The target is the [ribosomal protein bS18]-alanine N-acetyltransferase of Calditerrivibrio nitroreducens.

Target sequence: MIRKAVEEDLMEILEIEKELYDSPWSYESFLHELNNDVTKFFIYEEDIIKGYLIYWEIYNDSKMLNELEVVNIAVKKDCQSKGIGRRLLNYMIENSLKPFVCFLDVRIDNLPAIHLYKSLGFEVIGKRKNFYGLNKDAYTMRLNCEVEYDKV

Starting binder sequence: MTKEDKKEAKEFLKIVKDALDNVDLDDLDDAREFYKLIKKLFDKYEEFISKSQKNILDLFKFAIEEKDKRMIFKAHRAFKFLLEELKDYLDSN

Backbone model:
Amino acid sequence: MIRKAVEEDLMEILEIEKELYDSPWSYESFLHELNNDVTKFFIYEEDIIKGYLIYWEIYNDSKMLNELEVVNIAVKKDCQSKGIGRRLLNYMIENSLKPFVCFLDVRIDNLPAIHLYKSLGFEVIGKRKNFYGLNKDAYTMRLNCEVEYDKV
Amino acid sequence: MTKEDKKEAKEFLKIVKDALDNVDLDDLDDAREFYKLIKKLFDKYEEFISKSQKNILDLFKFAIEEKDKRMIFKAHRAFKFLLEELKDYLDSN
Repeated sequence: MIRKAVEEDLMEILEIEKELYDSPWSYESFLHELNNDVTKFFIYEEDIIKGYLIYWEIYNDSKMLNELEVVNIAVKKDCQSKGIGRRLLNYMIENSLKPFVCFLDVRIDNLPAIHLYKSLGFEVIGKRKNFYGLNKDAYTMRLNCEVEYDKV
Repeated sequence: MTKEDKKEAKEFLKIVKDALDNVDLDDLDDAREFYKLIKKLFDKYEEFISKSQKNILDLFKFAIEEKDKRMIFKAHRAFKFLLEELKDYLDSN
């Protein structure tokens, strides 16, 4: 089940963050995002919180175009490879105003995530050296999503 | 807003967009100076600044304070989009 995060979720979210990253976000970082109106902050929950997605959504009225920036996405280590990341990203894609452009950054050696993002229509558009630390380069990937319509 | 106010805003926006293109985001002092420049633009022309633009500015400031390189780059990318929106608004009106 995917739902909006609330402040009471942040301690459980922080435990996942600390498990997955050498330089995890602080509690204050999560709280700051939660309280910012451009931020969309969702969790995937069953019996416990198993994953989360944080992205910015910024609508340009003059161009009638929505810009999304995936800021943080994580799945609890022992819950990975069970489609949770795909469900979170599909939730974002299905519930965001179209047309939109969406950006994310991913480690170049994270092949499972890159394959997931490509399967959703993301394309590599650039590379950033040392984005995640020394010798930990990132791809920048972009998804363009038009108004969705049925296939004939 | 007056025609002269819009002309002044366009000129200041050009300065800010040039700084956006040239800021060294790996240098926190440079990122901080860029933040100050954007804040001056937003404070002076508040009536043209959207809530989303103000929110991204807050996120940029926080990222600099936290020394969060990844968030600094993401906010910078978002500013590129938002400053183009402001430019389009001023050019159309």

All structures and outcomes here are computed predictions, and real binding may differ.

Does the binder tolerate D30E, N55D and E65D without losing predicted affinity?

Result: Yes, predicted affinity is about the same, and the starting binder remains the working design. Binder positions 30 and 65 make no steady contact before or after. In helix 3, D55 still rests against target N36 and V38, but loses the backbone hydrogen bond to N36 and brings a negative charge near target D37, apparently at little cost.

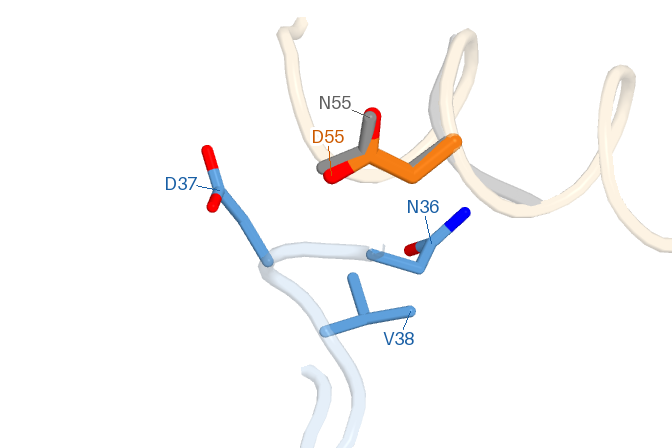
N55D beside target N36, D37 and V38, with the old side chain gray, the new one orange and target residues blue. In every panel, a dashed line is a polar contact in that particular model; the text counts only contacts that most of the models share.

Do F62S, D68K and F81K improve predicted binding?

Result: No, they make it far worse. In helix 3, S62 trades the phenyl ring's packing on target E28, S29 and H32 for a hydrogen bond to H32. The binder's loop residue 68 switches its hydrogen bond from target W25 to S29. In helix 4, K81 leaves target N60, L65 and E67 for F103. Lost packing may contribute, though no change is tested alone.

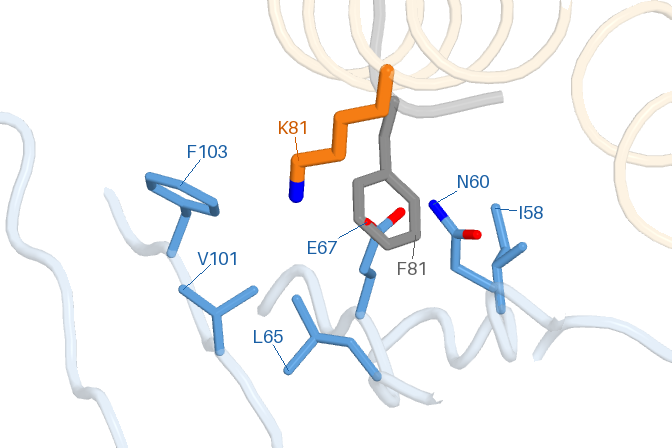
F81K near target N60, L65, E67 and F103.

How do N55Y, I56Y and R70L affect recognition of the target?

Result: Predicted recognition suffers greatly. The helix 3 tyrosines add contacts, Y55 with target D37 and Y56 with target V38, while L70 in helix 4 keeps the packing on target F131 and Y132. However, binder D68 and K69 lose their hydrogen bonds to target W25 and N130. The larger rings may disturb the fit further along.

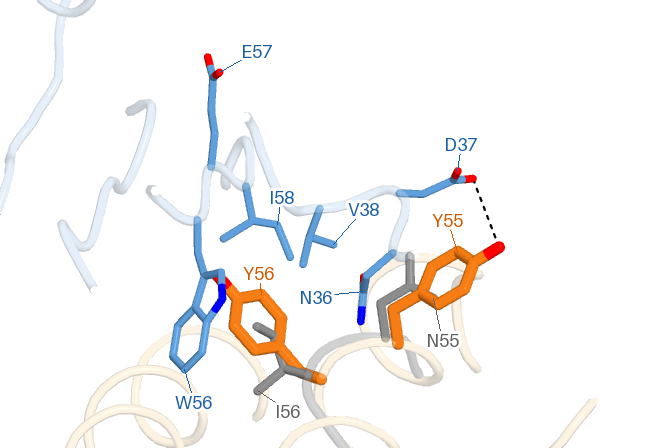
N55Y and I56Y near target N36, D37, V38, W56 and I58.

Relative to the working design, is the variant with N55D, F62H and F81G expected to bind more tightly or more loosely?

Result: Neither; predicted affinity roughly matches, and the working design stays. D55 again sits near the like charge of target D37. H62 keeps a ring against target S29 and H32 and adds a hydrogen bond to S29. G81 only grazes target N60 and E67, suggesting that a large side chain is dispensable there.

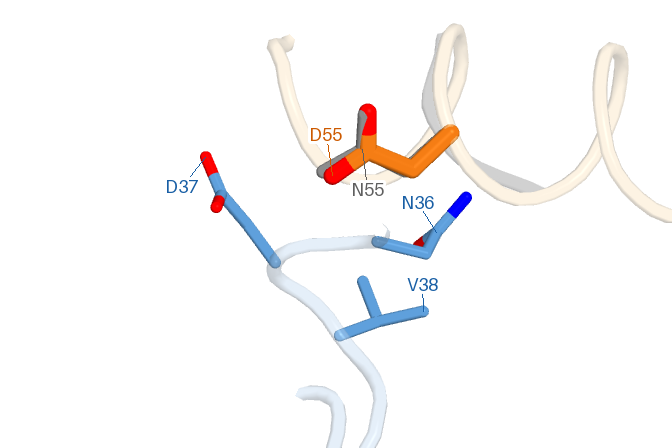
N55D beside target N36, D37 and V38.

Can K51E, K74L and R77Y be regarded as beneficial for engaging the target?

Result: No, they are predicted to be highly detrimental. Binder K74 and R77, in helix 4, each form salt bridges with target E69 and D105. Leucine and tyrosine retain some packing but cannot balance this acidic pair, a likely reason for the decline. In helix 3, E51 also gives up the salt bridge to target D37.

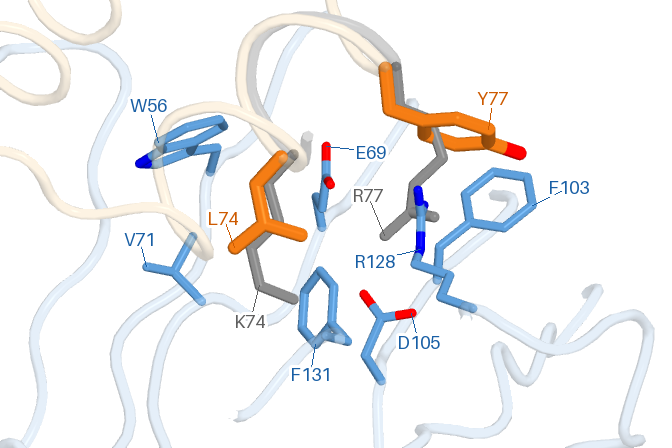
K74L and R77Y near target W56, E69, F103 and D105.

What do N55H, D68I and R70I do to affinity for the target?

Result: They reduce predicted affinity. H55 gains a hydrogen bond to target D37 but loses the backbone bond to N36. Nonpolar I68 cannot keep the hydrogen bond to target W25, and I70 holds target F131 but lets go of Y132. These losses may outweigh the gain.

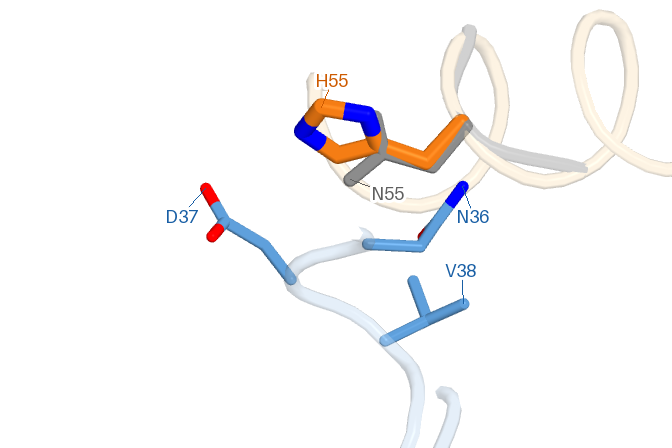
N55H beside target N36, D37 and V38.

Are K74L, A78Y and F81K tolerated without loss of predicted affinity?

Result: No, predicted affinity falls. All lie in helix 4. L74 packs against target W56, E69 and V71, but lacks lysine's salt bridges and its hydrogen bond to the target V70 backbone. Y78 moves from target W56 to I58, and binder A75 also loses W56. A new salt bridge from K81 to target E67 apparently cannot compensate.

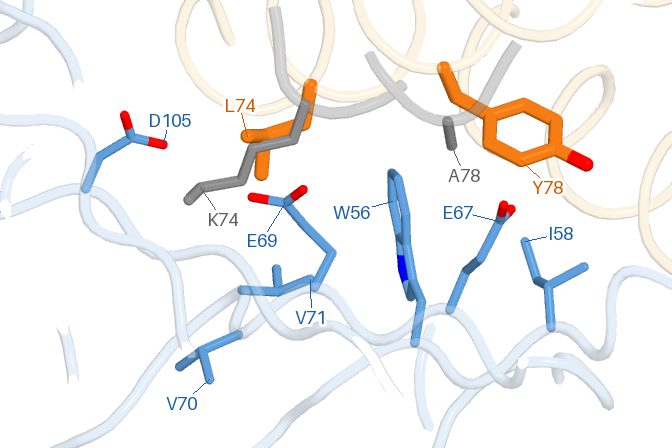
K74L and A78Y near target W56, I58, E69 and D105.

Is binding expected to improve with E66H, A78Y and E85W?

Result: No, predicted binding worsens. H66, in helix 3, loses a faint touch on target S26 and S29. W85, in helix 4, extends from target N60 to S62 and K63, hydrogen bonding to S62. Y78 again leaves target W56 for I58, hinting that tyrosine is too large for alanine's place.

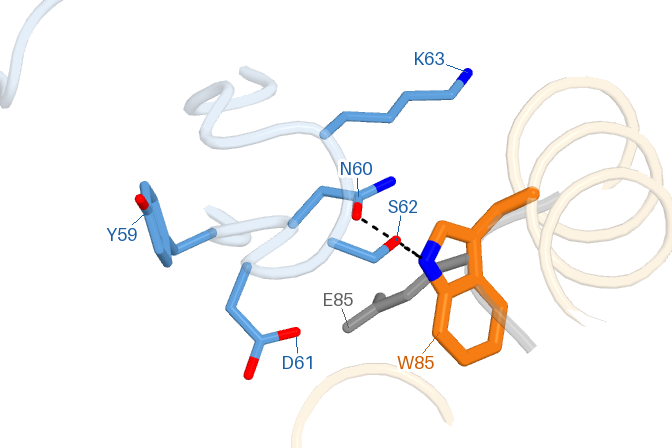
E85W beside target N60, S62 and K63.

What is the effect of E66D, F73I and E85H on how well the binder recognises the target?

Result: Recognition is predicted to suffer. D66 gains a hydrogen bond to target S29, and H85 gains one to target N60. In helix 4, I73 meets target R128 and F131 just as phenylalanine does. Although binder F81 slips off target L65, the contacts do not clearly explain the decline.

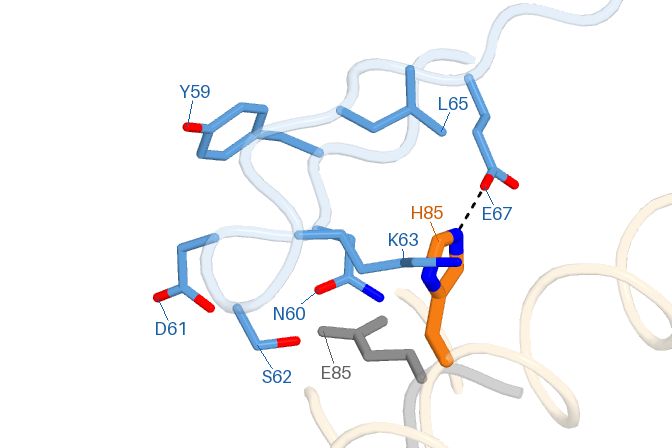
E85H near target N60, D61 and S62.

Compared with the working design, do K69R, F73L and R77H give a tighter or a looser binder?

Result: Looser, the prediction says. R69, in helix 4, adds contact with target F131, while L73 keeps F131 but loses target R128. H77 hydrogen bonds to target E69 in place of arginine's salt bridges to E69 and D105. Shorter and mostly uncharged, histidine probably suits this acidic patch less well.

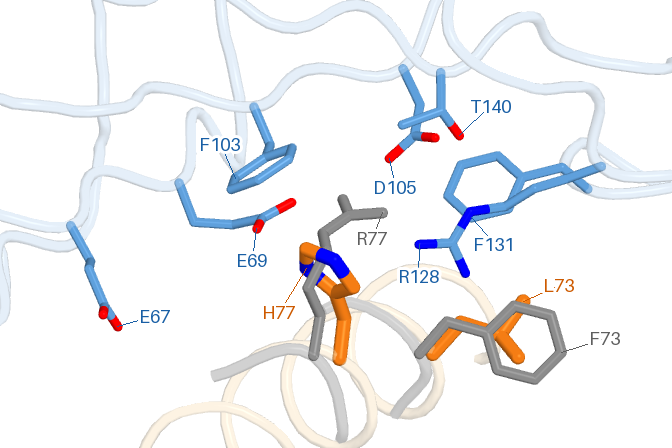
R77H and F73L near target E69, D105, R128 and F131.

Do F62L, F81L and E84D benefit engagement of the target?

Result: No, predicted engagement is much poorer. Each leucine covers less than the ring it replaces: L62 retains only target H32, and L81 only target E67. D84, in helix 4, gains a salt bridge to target K63, but binder D58, D68 and K69 lose their hydrogen bonds, suggesting a wider disturbance.

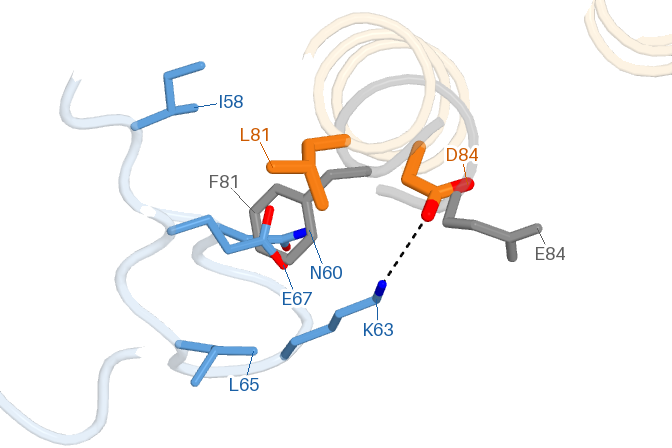
F81L and E84D near target N60, K63, L65 and E67.

What happens to affinity with I56V, F62H and F81S?

Result: Predicted affinity rises, and this variant becomes the working design. V56 withdraws from target W56 and only brushes V38 and I58. H62 packs on target S29 and H32 while hydrogen bonding to S29, and S81 replaces packing with hydrogen bonds to target N60 and E67. Polar side chains plausibly suit these polar partners. Since H62 also appears in a neutral variant, it cannot take the credit alone.

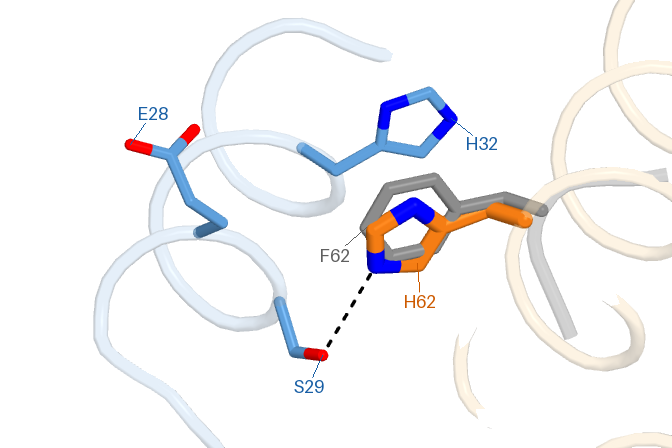
F62H beside target E28, S29 and H32.

Can the working design accept F73E, R77N and A78Y with its predicted affinity intact?

Result: No, predicted affinity drops sharply. E73 forms a salt bridge with target R128, but N77 loses target E69, D105 and F103. Y78 again shifts from target W56 to I58, and binder S81 loses its hydrogen bonds. Both the missing positive charge and the added bulk are plausible causes.

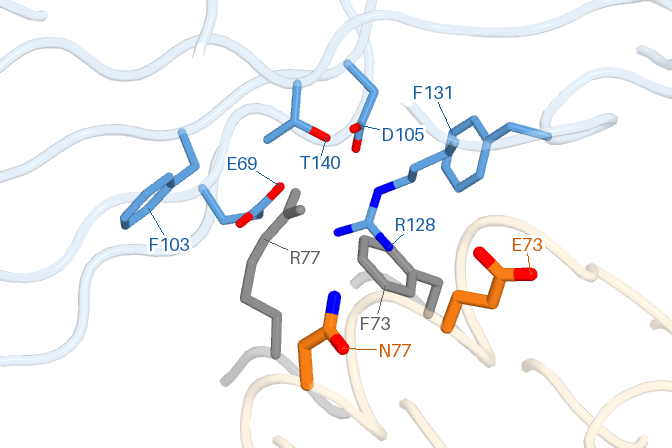
F73E and R77N near target E69, F103, D105 and R128.

Do S52A, D58R and A78F improve binding to the target?

Result: No, predicted binding is far worse. In helix 3, A52 only skims the target, as serine does, and R58 now bonds to target H32 through backbone. F78 keeps target W56 and also reaches I58, E67, L68 and E69. The contacts offer no clear explanation, though crowding near the acidic patch is possible.

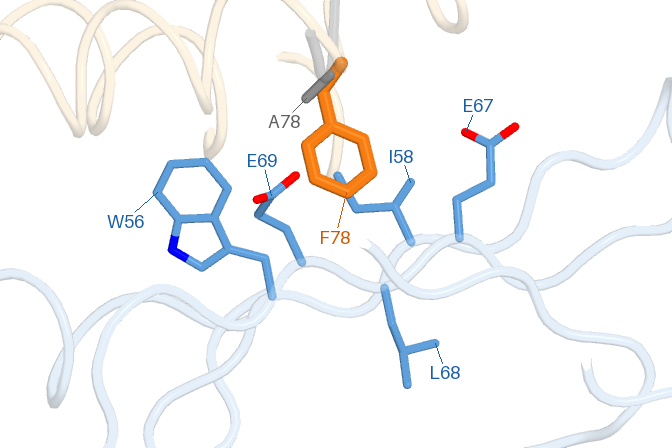
A78F near target W56, I58, E67, L68 and E69.

How does recognition respond to R70V, K74Y and R77V?

Result: Predicted recognition declines. V70 keeps target F131 and Y132 but loses a hydrogen bond to the V71 backbone. Y74 packs broadly and hydrogen bonds to target D105, while V77 makes no steady contact. The salt bridges to target E69 and D105 are gone, and aromatic packing seems a poor substitute.

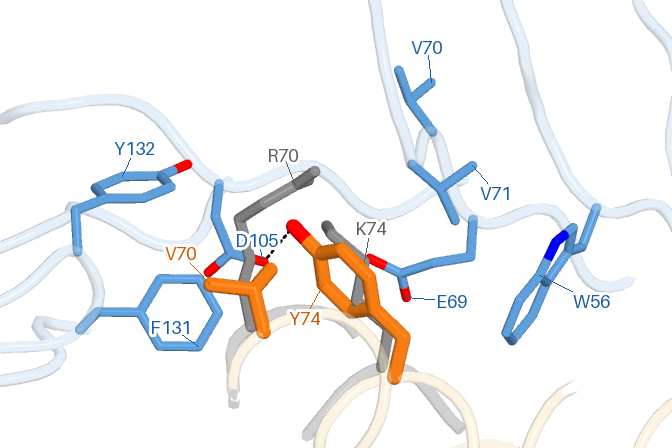
K74Y and R70V near target E69, D105, F131 and Y132.

Against the working design, is the variant with S52K, K54Y and R70P a tighter or a looser binder?

Result: It is predicted to be tighter and becomes the working design. Where serine hardly reaches the target, K52 forms a salt bridge with target D61 and a hydrogen bond to the Y59 backbone. Its helix 3 neighbor Y54, like the old lysine, makes no steady contact. P70 loses the bond to target V71 but keeps F131 and Y132, and sits near the start of helix 4, where proline often fits. K52 is a plausible contributor, though it is not tested alone.

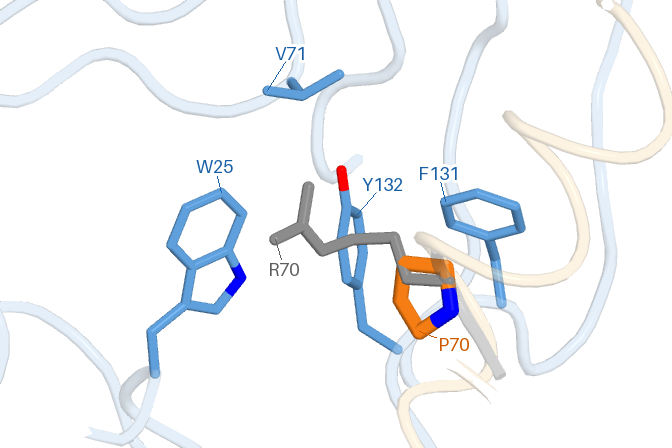
R70P near target V71, F131 and Y132.

Are P70I, F73T and E85R beneficial for engaging the target?

Result: No, they are predicted to be detrimental. I70 and T73 keep the same target partners. R85 turns a like-charge encounter with target D61 into a salt bridge, but loses the bond to its backbone. Meanwhile binder K52 loses both target D61 and Y59, so the two positive side chains may be competing for the same aspartate.

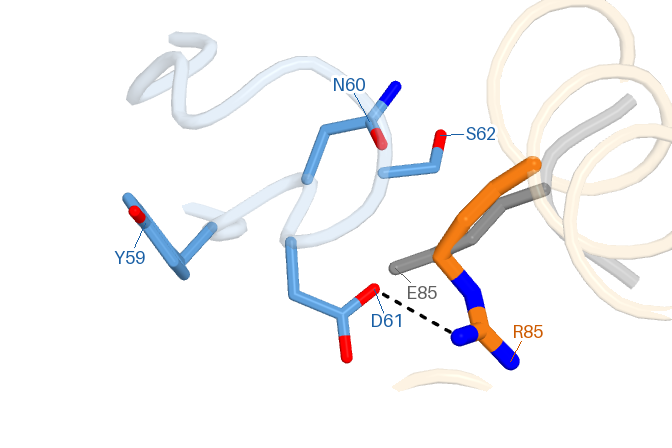
E85R near target Y59, N60 and D61.

The best design overall carries I56V, F62H and F81S together with S52K, K54Y and R70P. It is predicted to bind better than the starting binder, with a confidently modelled interface.

Final binder sequence: MTKEDKKEAKEFLKIVKDALDNVDLDDLDDAREFYKLIKKLFDKYEEFISKKQYNVLDLFKHAIEEKDKPMIFKAHRAFKSLLEELKDYLDSN

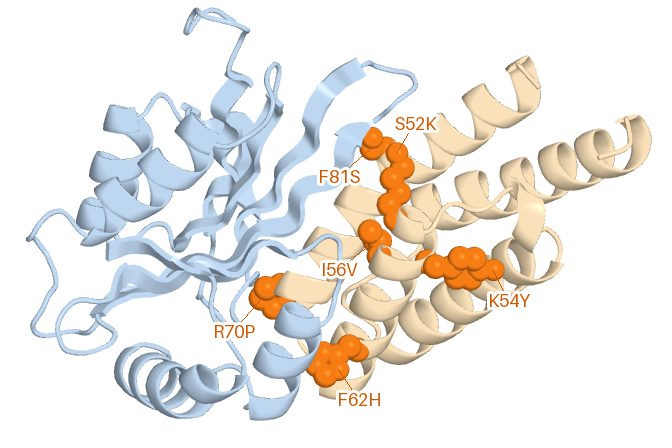
The final complex, with the target pale blue, the binder pale orange and side chains that differ from the start as orange spheres.

The predictions favor long, positive side chains at binder K74 and R77, facing target E69 and D105. Every variant replacing either fares worse, although each carries other changes too. Around them, the favored binder places L59, M71 and a small A75 against target W56, F73 against target R128 and F131, and P70 against target F131 and Y132. Position 78 seems best kept small.

Toward the edges, the predictions favor polar partners: binder K52 for target D61 and Y59, D58 for target H32, H62 for target S29, D68 for target W25, and S81 for target N60 and E67. They argue against neutral residues at binder 74 and 77, aromatic bulk at 78, and possibly a positive charge at 85 alongside K52. Added contacts often fail to help when established ones are lost in exchange.